Mutations of a nanobody designed against a Fido domain-containing protein

The target was a Fido domain-containing protein from Alkalihalophilus.

Target sequence: MQVKEYKPSSYNLDAYPILFELENHMRDTIFLNKKYYDPKDIPHVMTFSMLYLQLQKQYSKGNRAFSHLMLAFIEKSLPIRNKVCHMEEITEDEFDTLELCLKLVRIGIKNRDYKFNK

Starting nanobody, numbered sequentially along the chain: QVQLVESGGGLVQPGGSLRLSCAASGFDFSLASMYWVRQAPGKGPEWLSHMSLLSITIKYTDSVKGRFTISRDNAKNTLYLQMNSLKPDDTAVYYCVAKIQLLGGAYYWGQGTQVTVSS

In silico complex, binder last:
Amino acid sequence: MQVKEYKPSSYNLDAYPILFELENHMRDTIFLNKKYYDPKDIPHVMTFSMLYLQLQKQYSKGNRAFSHLMLAFIEKSLPIRNKVCHMEEITEDEFDTLELCLKLVRIGIKNRDYKFNK
Amino acid sequence: QVQLVESGGGLVQPGGSLRLSCAASGFDFSLASMYWVRQAPGKGPEWLSHMSLLSITIKYTDSVKGRFTISRDNAKNTLYLQMNSLKPDDTAVYYCVAKIQLLGGAYYWGQGTQVTVSS
């Protein structure tokens, strides 16, 4: 009897590099300016949702390292990331949301670096 | 105004090649997912290929895998479809389609270009 093979969708496979880069940008941004965080309040390991909540907290304190639009798309990405981590298949629309989120974050970082280097 | 204009269609013999182009304007092309769709006479539309906005995901329907290649040049606001090993069954109107999530996720269609594969 042949054992059934399971293969993830290409959208799920391709989502991992997007989430990896996105989470690292979020993490880097949280630690960018000590004015906006207390090291004692930050867990050693942060999930995507914890990274988002910390970024929202910093935004409410006046940190504009990520814009409101970027945070809105990070928020839209939360349930999609959870589906990937729970081995649930994501749709094309959900994948597009992750890609747009990363593109917006990359643009914001590039503009921030330009402003500070001038 | 979103505009997509296909070009490069024509008459070709079986086994031949064509390259289709789609010139985009009126939106930020780099923020769009792009598709090629064809419609043969008397048939419904067939979604042939998809390229996600970061080009991380590239998909083809089984009937064109290995023969067709989607590509994009964001600097030129242009989408391409390289079609090799063409068969009479590839005869259709070929459409460029953009999905623009920042404009509500709507699909925008070009006018199409005719490809005819015949002896």
């Amino acid at each position: 009897m042949q054992v059934k093979e399971y293969k993830p969708s290409s959208y799920n496979l391709d989502a991992y590099p997007i989430l990896f880069e996105l989470e690292n940008h979020m993490r880097d941004t949280i630690f960018l300016n000590k004015k906006y965080y207390d090291p004692k309040d930050i867990p050693h390991v942060m999930t995507f949702s914890m990274l988002y909540l910390q970024l929202q907290k910093q935004y409410s304190k006046g940190n504009r390292a990520f814009s409101h639009l970027m945070l809105a798309f990070i928020e839209k990405s939360l349930p999609i990331r959870n589906k990937v981590c729970h081995m649930e298949e994501i749709t094309e629309d959900e994948f597009d949301t992750l890609e747009l989120c990363l593109k917006l974050v990359r643009i914001g970082i590039k503009n921030r670096d330009y402003k500070f280097n001038k | 105004q979103v505009q997509l204009v296909e070009s490069g269609g024509g008459l070709v013999q079986p086994g031949g090649s064509l390259r289709l182009s789609c010139a985009a304007s009126g939106f930020d092309f780099s923020l769009a997912s792009m598709y090629w769709v064809r419609q043969a006479p008397g048939k419904g539309p067939e979604w042939l290929s998809h390229m996600s906005l970061l080009s991380i995901t590239i998909k083809y329907t089984d009937s064109v895998k290995g023969r067709f290649t989607i590509s994009r040049d964001n600097a030129k606001n242009t989408l391409y479809l390289q079609m090799n090993s063409l068969k009479p069954d590839d005869t259709a109107v070929y459409y460029c389609v953009a999905k623009i999530q920042l404009l509500g996720g709507a699909y925008y269609w070009g006018q199409g270009t005719q490809v005819t594969v015949s002896s």

All structures and outcomes described here were computed, and none was confirmed by experiment.

1. The first candidate carried Y107F, which removed the hydroxyl from a CDR3 tyrosine that only grazed target E92. The mutation was expected to leave binding about as it was. F107 made no lasting contact with the target, which suggested that the hydroxyl had contributed little. The starting design remained the current lead.

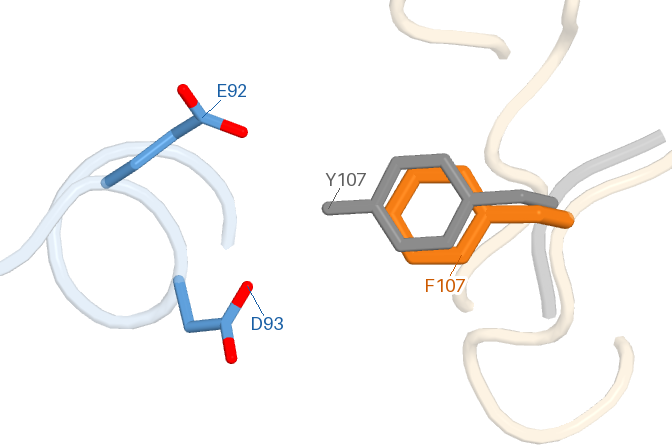
Y107F beside target E92 and D93, with the old side chain in gray, the new one in orange and target residues in blue. Here and below, any dashes link polar atoms that lie close in one sampled model; the description keeps to bonds found in a majority of the models.

2. L54I altered a CDR2 leucine that lay against target E99, L102 and K103 and hydrogen-bonded to E99 through its backbone. The mutation rendered the binder less potent in the prediction and was dropped. The complex could not be modelled with confidence. Since isoleucine matches leucine in size and hydrophobicity but branches closer to the backbone, the position was probably sensitive to side-chain shape.

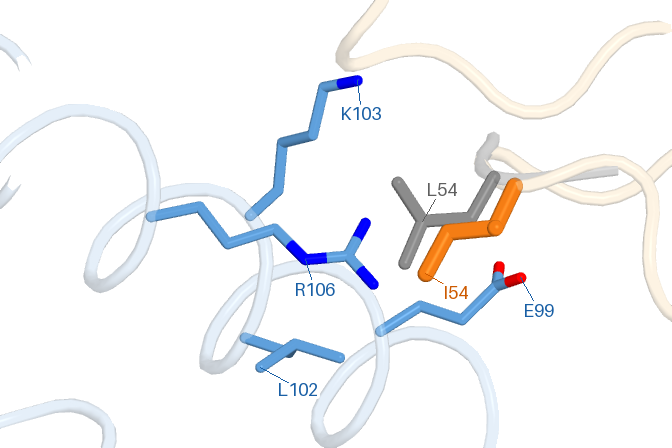
L54I with target E99, L102, K103 and R106.

3. K99R/Q101Y changed two CDR3 residues. Binder K99 formed salt bridges with target D93 and D96, while Q101 hydrogen-bonded to target T97 and rested against L100. In terms of predicted binding, this candidate was inferior to the current lead and was discarded. No reliable binding geometry emerged. Arginine preserved the positive charge, so bulk or altered hydrogen bonding was the likelier problem, although the two mutations could not be judged separately.

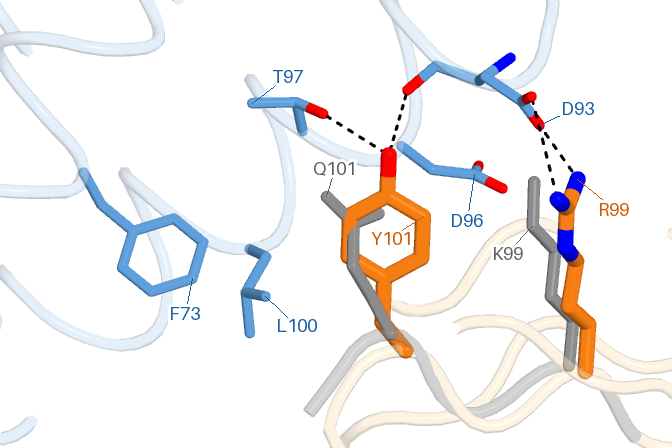
K99R/Q101Y with target F73, D93, D96, T97 and L100.

4. L54N/L102F replaced the CDR2 leucine next to target E99, L102 and K103, together with the binder's own L102 in CDR3, which touched target F73 and L100. As far as modelled binding went, the pair was detrimental, and it was not kept. The binder's placement became uncertain. Asparagine may have offered too little nonpolar surface, or phenylalanine may have crowded a hydrophobic patch that leucine already fitted.

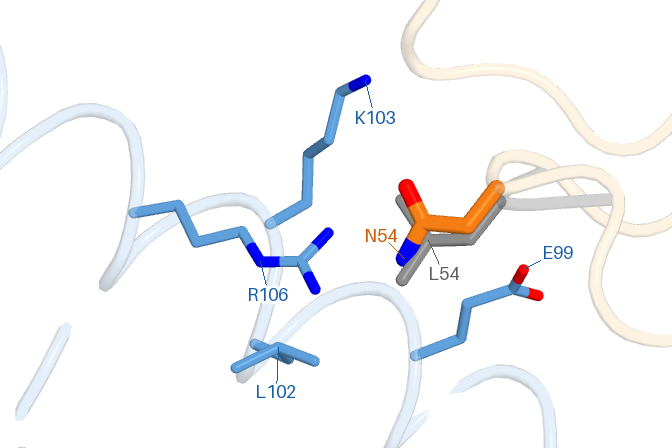
L54N with target E99, L102, K103 and R106.

5. S52H introduced an imidazole ring in CDR2, where serine had hydrogen-bonded to target E99. With this mutation, the binder was predicted to bind less strongly, so the current lead was retained. No dependable structure showed what the histidine touched. A rigid, largely uncharged ring may have fitted poorly here while offering little in exchange for the serine's hydrogen bond.

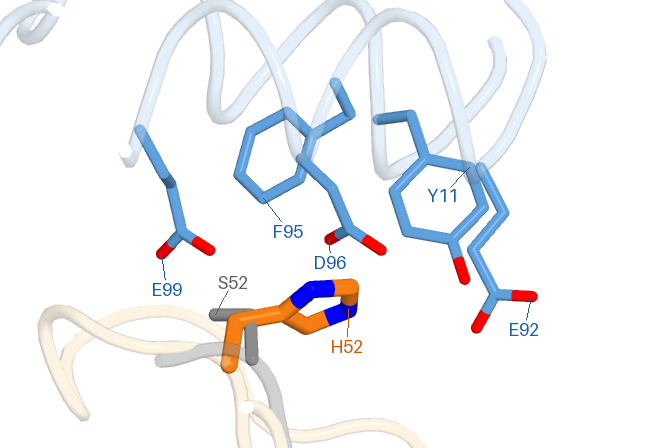
S52H with target Y11, E92, F95, D96 and E99.

6. Y107K placed a positive charge at the CDR3 position where tyrosine had brushed target E92. In the predictions, the mutation appeared to boost binding, and the candidate became the current lead. K107 itself had no persistent target contact, but binder K99 gained a salt bridge with target E92, and Q101 came to rest against D96. Given that phenylalanine had made little difference, the benefit plausibly came from added positive charge near the target's acidic E92, D93 and D96, or from a small adjustment of CDR3.

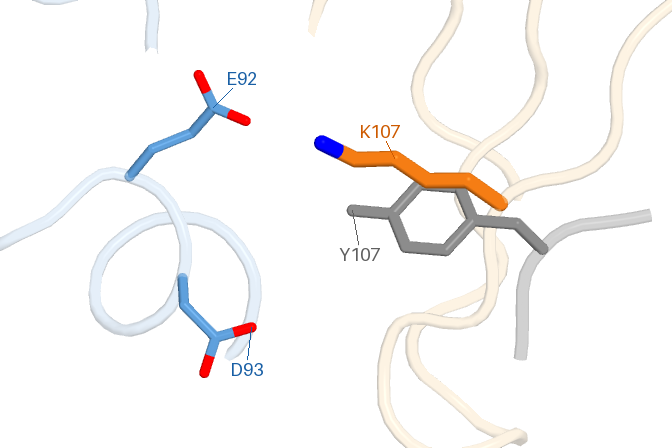
Y107K with target E92 and D93.

7. Y35W/S55R was built on the Y107K design. Y35 in CDR1 lay against target E92 and hydrogen-bonded to it, whereas S55 in CDR2 made only a glancing contact with target E99. The pair was expected to weaken binding and was set aside. W35 still touched E92 but lacked the hydrogen bond, and R55 remained marginal, forming no salt bridge with E99. Loss of the tyrosine hydroxyl was a plausible cause, though a cost from the arginine could not be excluded.

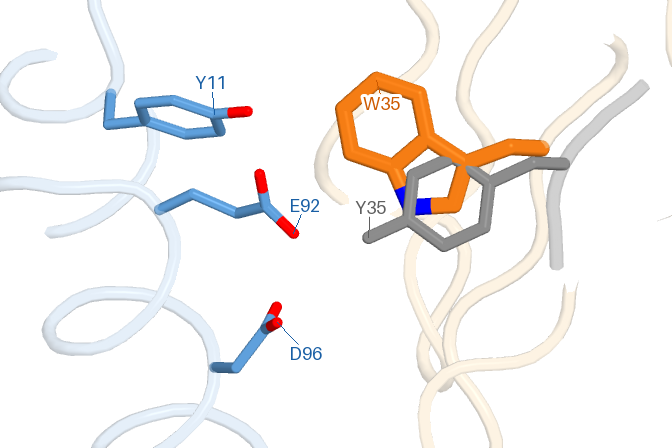
Y35W with target Y11, E92 and D96.

8. S52Y/L54E replaced two CDR2 residues that both hydrogen-bonded to target E99, with L54 also contacting target L102 and K103. These mutations rendered the modelled binder far less potent and were rejected. No trustworthy arrangement of the complex was obtained. Tyrosine again put a ring at position 52, while glutamate exchanged leucine's nonpolar surface for a negative charge near E99, and either could have disrupted the loop's fit.

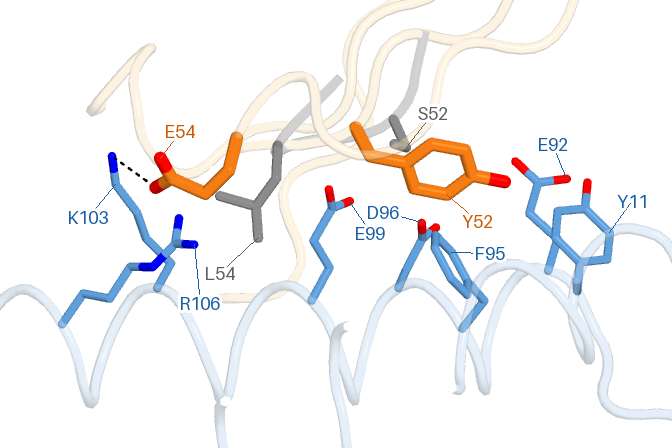
S52Y/L54E with target Y11, E92, F95, D96, E99, K103 and R106.

9. L54F/S55V enlarged the CDR2 leucine beside target E99, L102 and K103, as well as the serine that skimmed E99. In predicted binding, the candidate fell below the current lead and went no further. F54 preserved the leucine's contacts, including the backbone hydrogen bond, and V55 stayed peripheral. Binder K99 made additional contact with target D96, but binder I56 lost touch with target F95. The bulkier pair may have displaced the neighbouring part of CDR2, although these small changes did not fully explain the result.

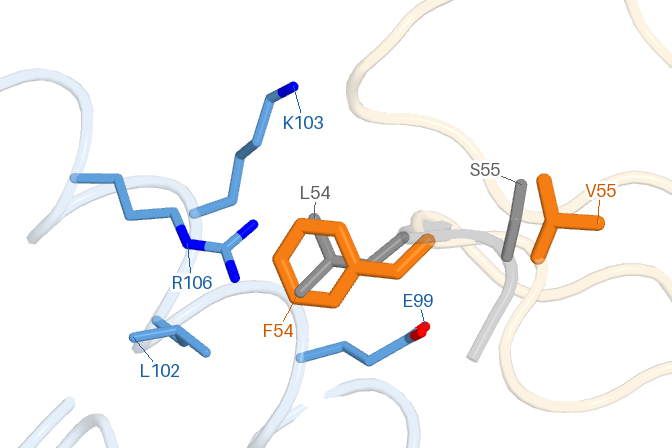
L54F/S55V with target E99, L102, K103 and R106.

10. S30D/S33H changed two CDR1 serines that, in the current lead, were only lightly in contact with target K103 and D96, respectively. For computed binding, the combination was strongly detrimental, and it was abandoned. The binder could not be positioned with confidence, and the slight original contacts did not account for so large a loss. Histidine may have lacked room near D96, or aspartate may have been unfavourable against a largely acidic surface.

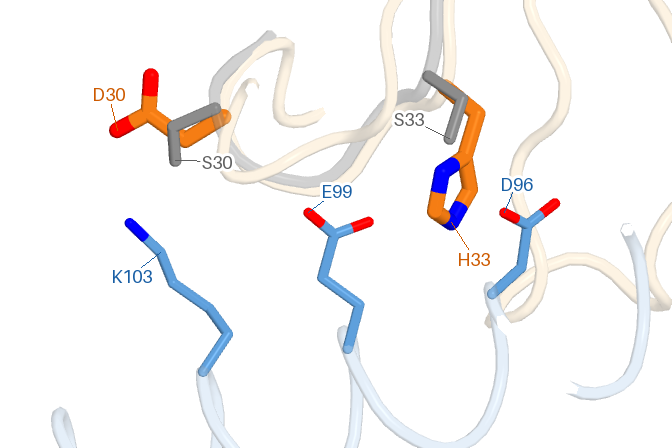
S30D/S33H with target D96, E99 and K103.

11. Q101Y was next tested alone. In the current lead, this CDR3 glutamine hydrogen-bonded to target D93 and T97 and lay against D96 and L100. Carrying the tyrosine, the binder was predicted to bind much less strongly, so the glutamine was kept. The modelled complex was again unreliable. A large aromatic ring probably could not reproduce the amide's hydrogen bonds in the available space, and it may also have contributed to the loss in candidate 3.

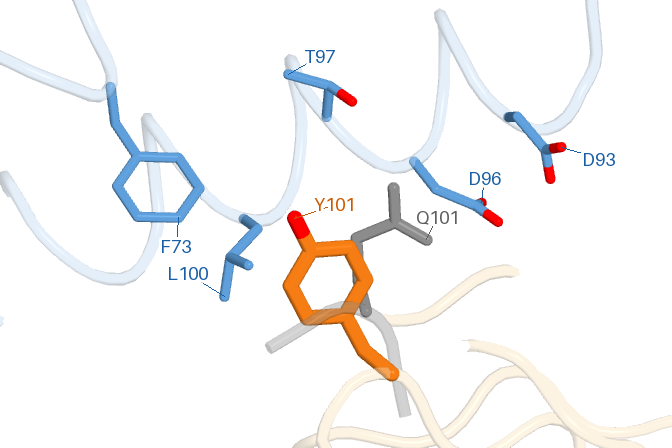
Q101Y with target F73, D93, D96, T97 and L100.

12. L54R/K59R introduced two arginines into CDR2. L54 contacted target E99, L102 and K103, while K59 lay against target Y6, P8 and Y11 near the N-terminus. In the modelling, the pair appeared to compromise binding severely, and the current lead was unchanged. No credible binding mode was found. R54 would have brought positive charge near target K103 and R106 in place of a compact hydrophobic group, but its effect could not be separated from that of R59.

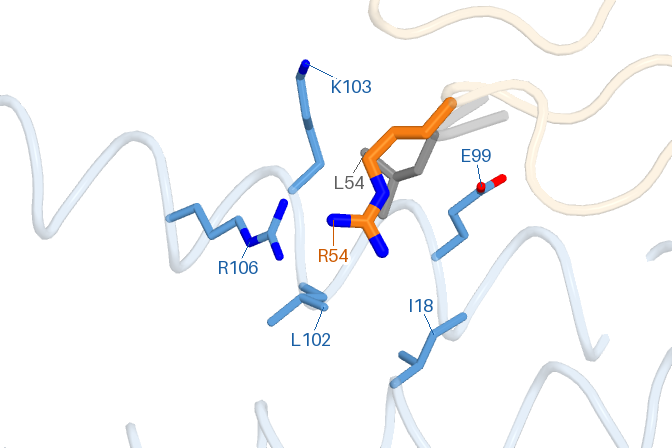
L54R with target I18, E99, L102, K103 and R106.

13. K59Y/K99N removed two binder lysines, the first adjoining target Y6, P8 and Y11 and the second forming salt bridges with target E92, D93 and D96. The mutations were expected to weaken binding greatly and were not carried forward. The predicted placement was too doubtful to read contacts from. A short, neutral asparagine could not have maintained those salt bridges, which offered a likely explanation, although the tyrosine may have added to the loss.

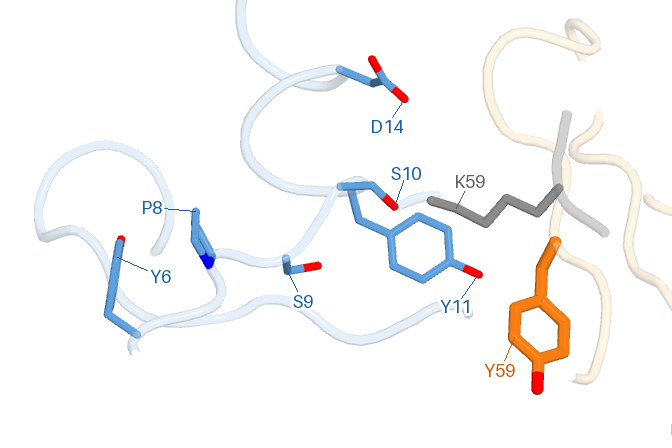
K59Y with target Y6, P8, S9, S10, Y11 and D14.

14. Q101E converted an amide to a carboxylate at the CDR3 position that hydrogen-bonded to target D93 and T97 and touched D96 and L100. The mutation rendered the binder less potent by prediction and was discarded. E101 still met L100, but both hydrogen bonds disappeared and its negative charge sat close to D96. Together with the tyrosine result, this suggested that the site needed a neutral hydrogen-bond donor of about glutamine's size.

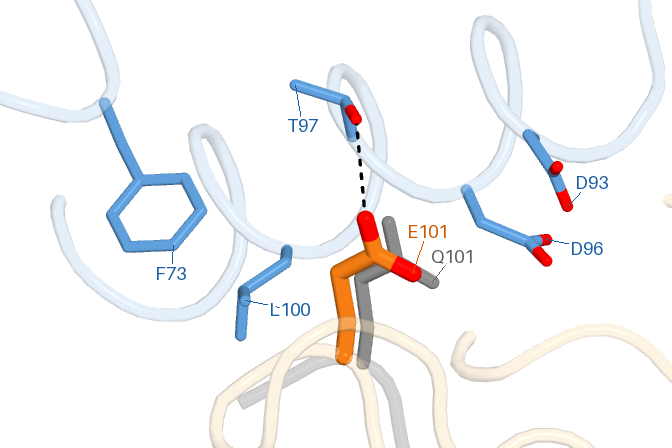
Q101E with target F73, D93, D96, T97 and L100.

15. L53I/I56T changed two hydrophobic CDR2 residues. L53 contacted target E99, L100 and K103 and made a backbone hydrogen bond to E99, while I56 leaned on target I18 and F95. In terms of predicted binding, this candidate was superior to the current lead and replaced it. I53 kept the backbone bond and the contacts with E99 and L100, and touched D96 instead of K103. T56 gave up the hydrophobic contacts and hydrogen-bonded to E99. An extra polar partner for that glutamate or a better seating of the loop may have helped, but neither mutation was tested alone.

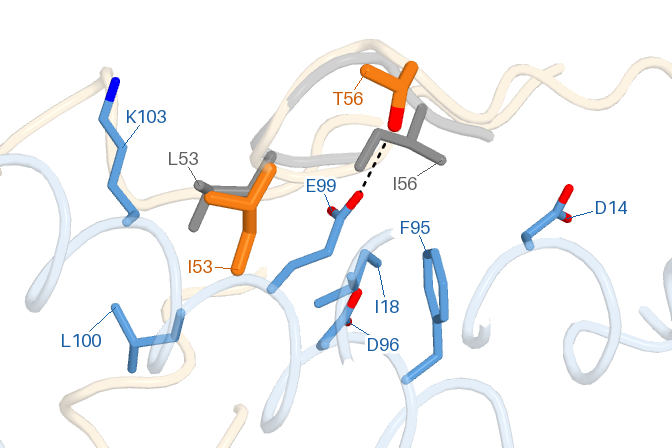
L53I/I56T with target D14, I18, F95, D96, E99, L100 and K103.

16. S52K/S55G was added to the design carrying L53I/I56T/Y107K. In CDR2, S52 hydrogen-bonded to target E99, and S55 by then had no stable target contact. For modelled binding, the pair was beneficial, and the candidate became the current lead. K52 ran alongside target Y11 and F95 and formed salt bridges with E92 and D96, while G55 stayed out of contact. Binder I53 shifted from target D96 to K103, and L54 reached target I18. Binder S33 lost a hydrogen bond to D96, and H50 lost contact with E92. Unlike the rings tried earlier, a flexible lysine could apparently pass the aromatic residues and deliver a charge to the acidic ones. Glycine may also have eased the turn of the loop, so the gain could not be assigned to lysine alone.

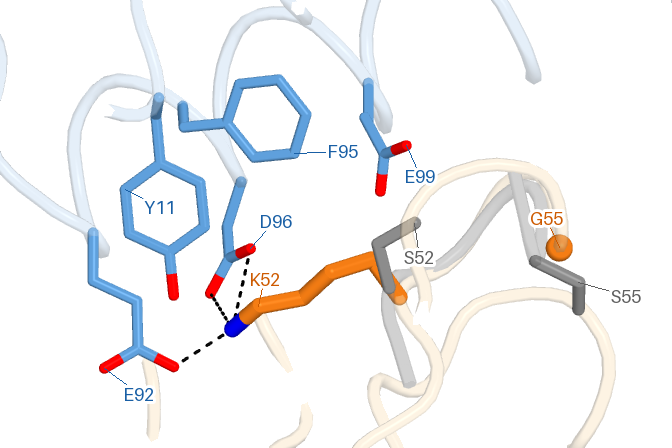
S52K/S55G with target Y11, E92, F95, D96 and E99.

17. H50M/L54H altered two more CDR2 side chains. H50 hydrogen-bonded to target Y11, while L54 contacted target I18, E99 and K103 and retained its backbone bond to E99. With these mutations, the binder was predicted to bind far less strongly, and they were rejected. M50 only grazed Y11, H54 made little more than passing contact with target E99 and R106, and binder T57 lost contact with Y11. The pair thus seemed to loosen CDR2 at two points, with the share of each mutation unknown.

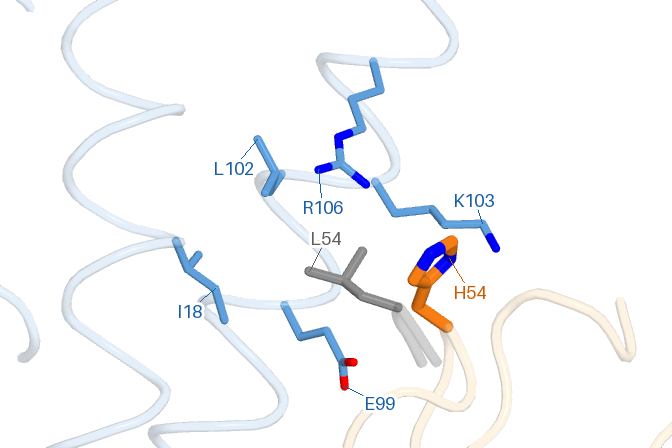
L54H with target I18, E99, L102, K103 and R106.

The best design overall was candidate 16, which differed from the start by S52K/L53I/S55G/I56T/Y107K. Its predicted binding was far better than that of the starting nanobody, although the interface was modelled with only moderate confidence.

Final sequence: QVQLVESGGGLVQPGGSLRLSCAASGFDFSLASMYWVRQAPGKGPEWLSHMKILGTTIKYTDSVKGRFTISRDNAKNTLYLQMNSLKPDDTAVYYCVAKIQLLGGAKYWGQGTQVTVSS

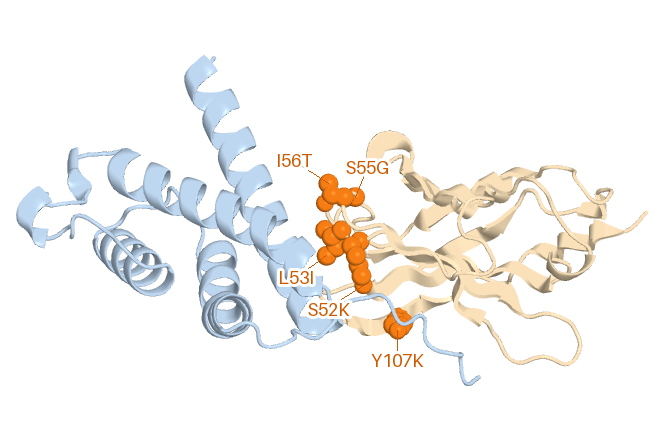
The final complex, with the target in pale blue, the binder in pale orange and the side chains that differ from the start as orange spheres.

Overall, the predictions favoured a binder that met the target's acidic helical face with positive charges and hydrogen-bond donors. In the final design, binder K52 paired with target E92 and D96, and K99 with D93 and D96, while lysine at 107 helped without a steady contact. Tyrosine at 35 supplied a hydrogen bond to target E92, histidine at 50 one to Y11, and glutamine at 101 one to T97. The backbone at binder positions 53 and 54 engaged target E99.

Around this polar core, the preferred side chains were aliphatic: binder I53 against target L100 and K103, L54 against I18 and K103, and L102 against F73 and L100. Small residues at binder positions 55 and 56 accompanied the gains. Binder K59 formed a salt bridge with target D14, and framework residues met the target's N-terminal loop, although those framework contacts were never varied.

The predictions argued against rings at binder position 52 and against an aromatic or acidic residue at 101. Every candidate that replaced L54 also fared worse, even with isoleucine alone. Replacements of binder S30, S33, Y35, H50, K59, K99 and L102 were unfavourable too, but they were tested only in pairs, so the case for preserving each of these residues was less certain.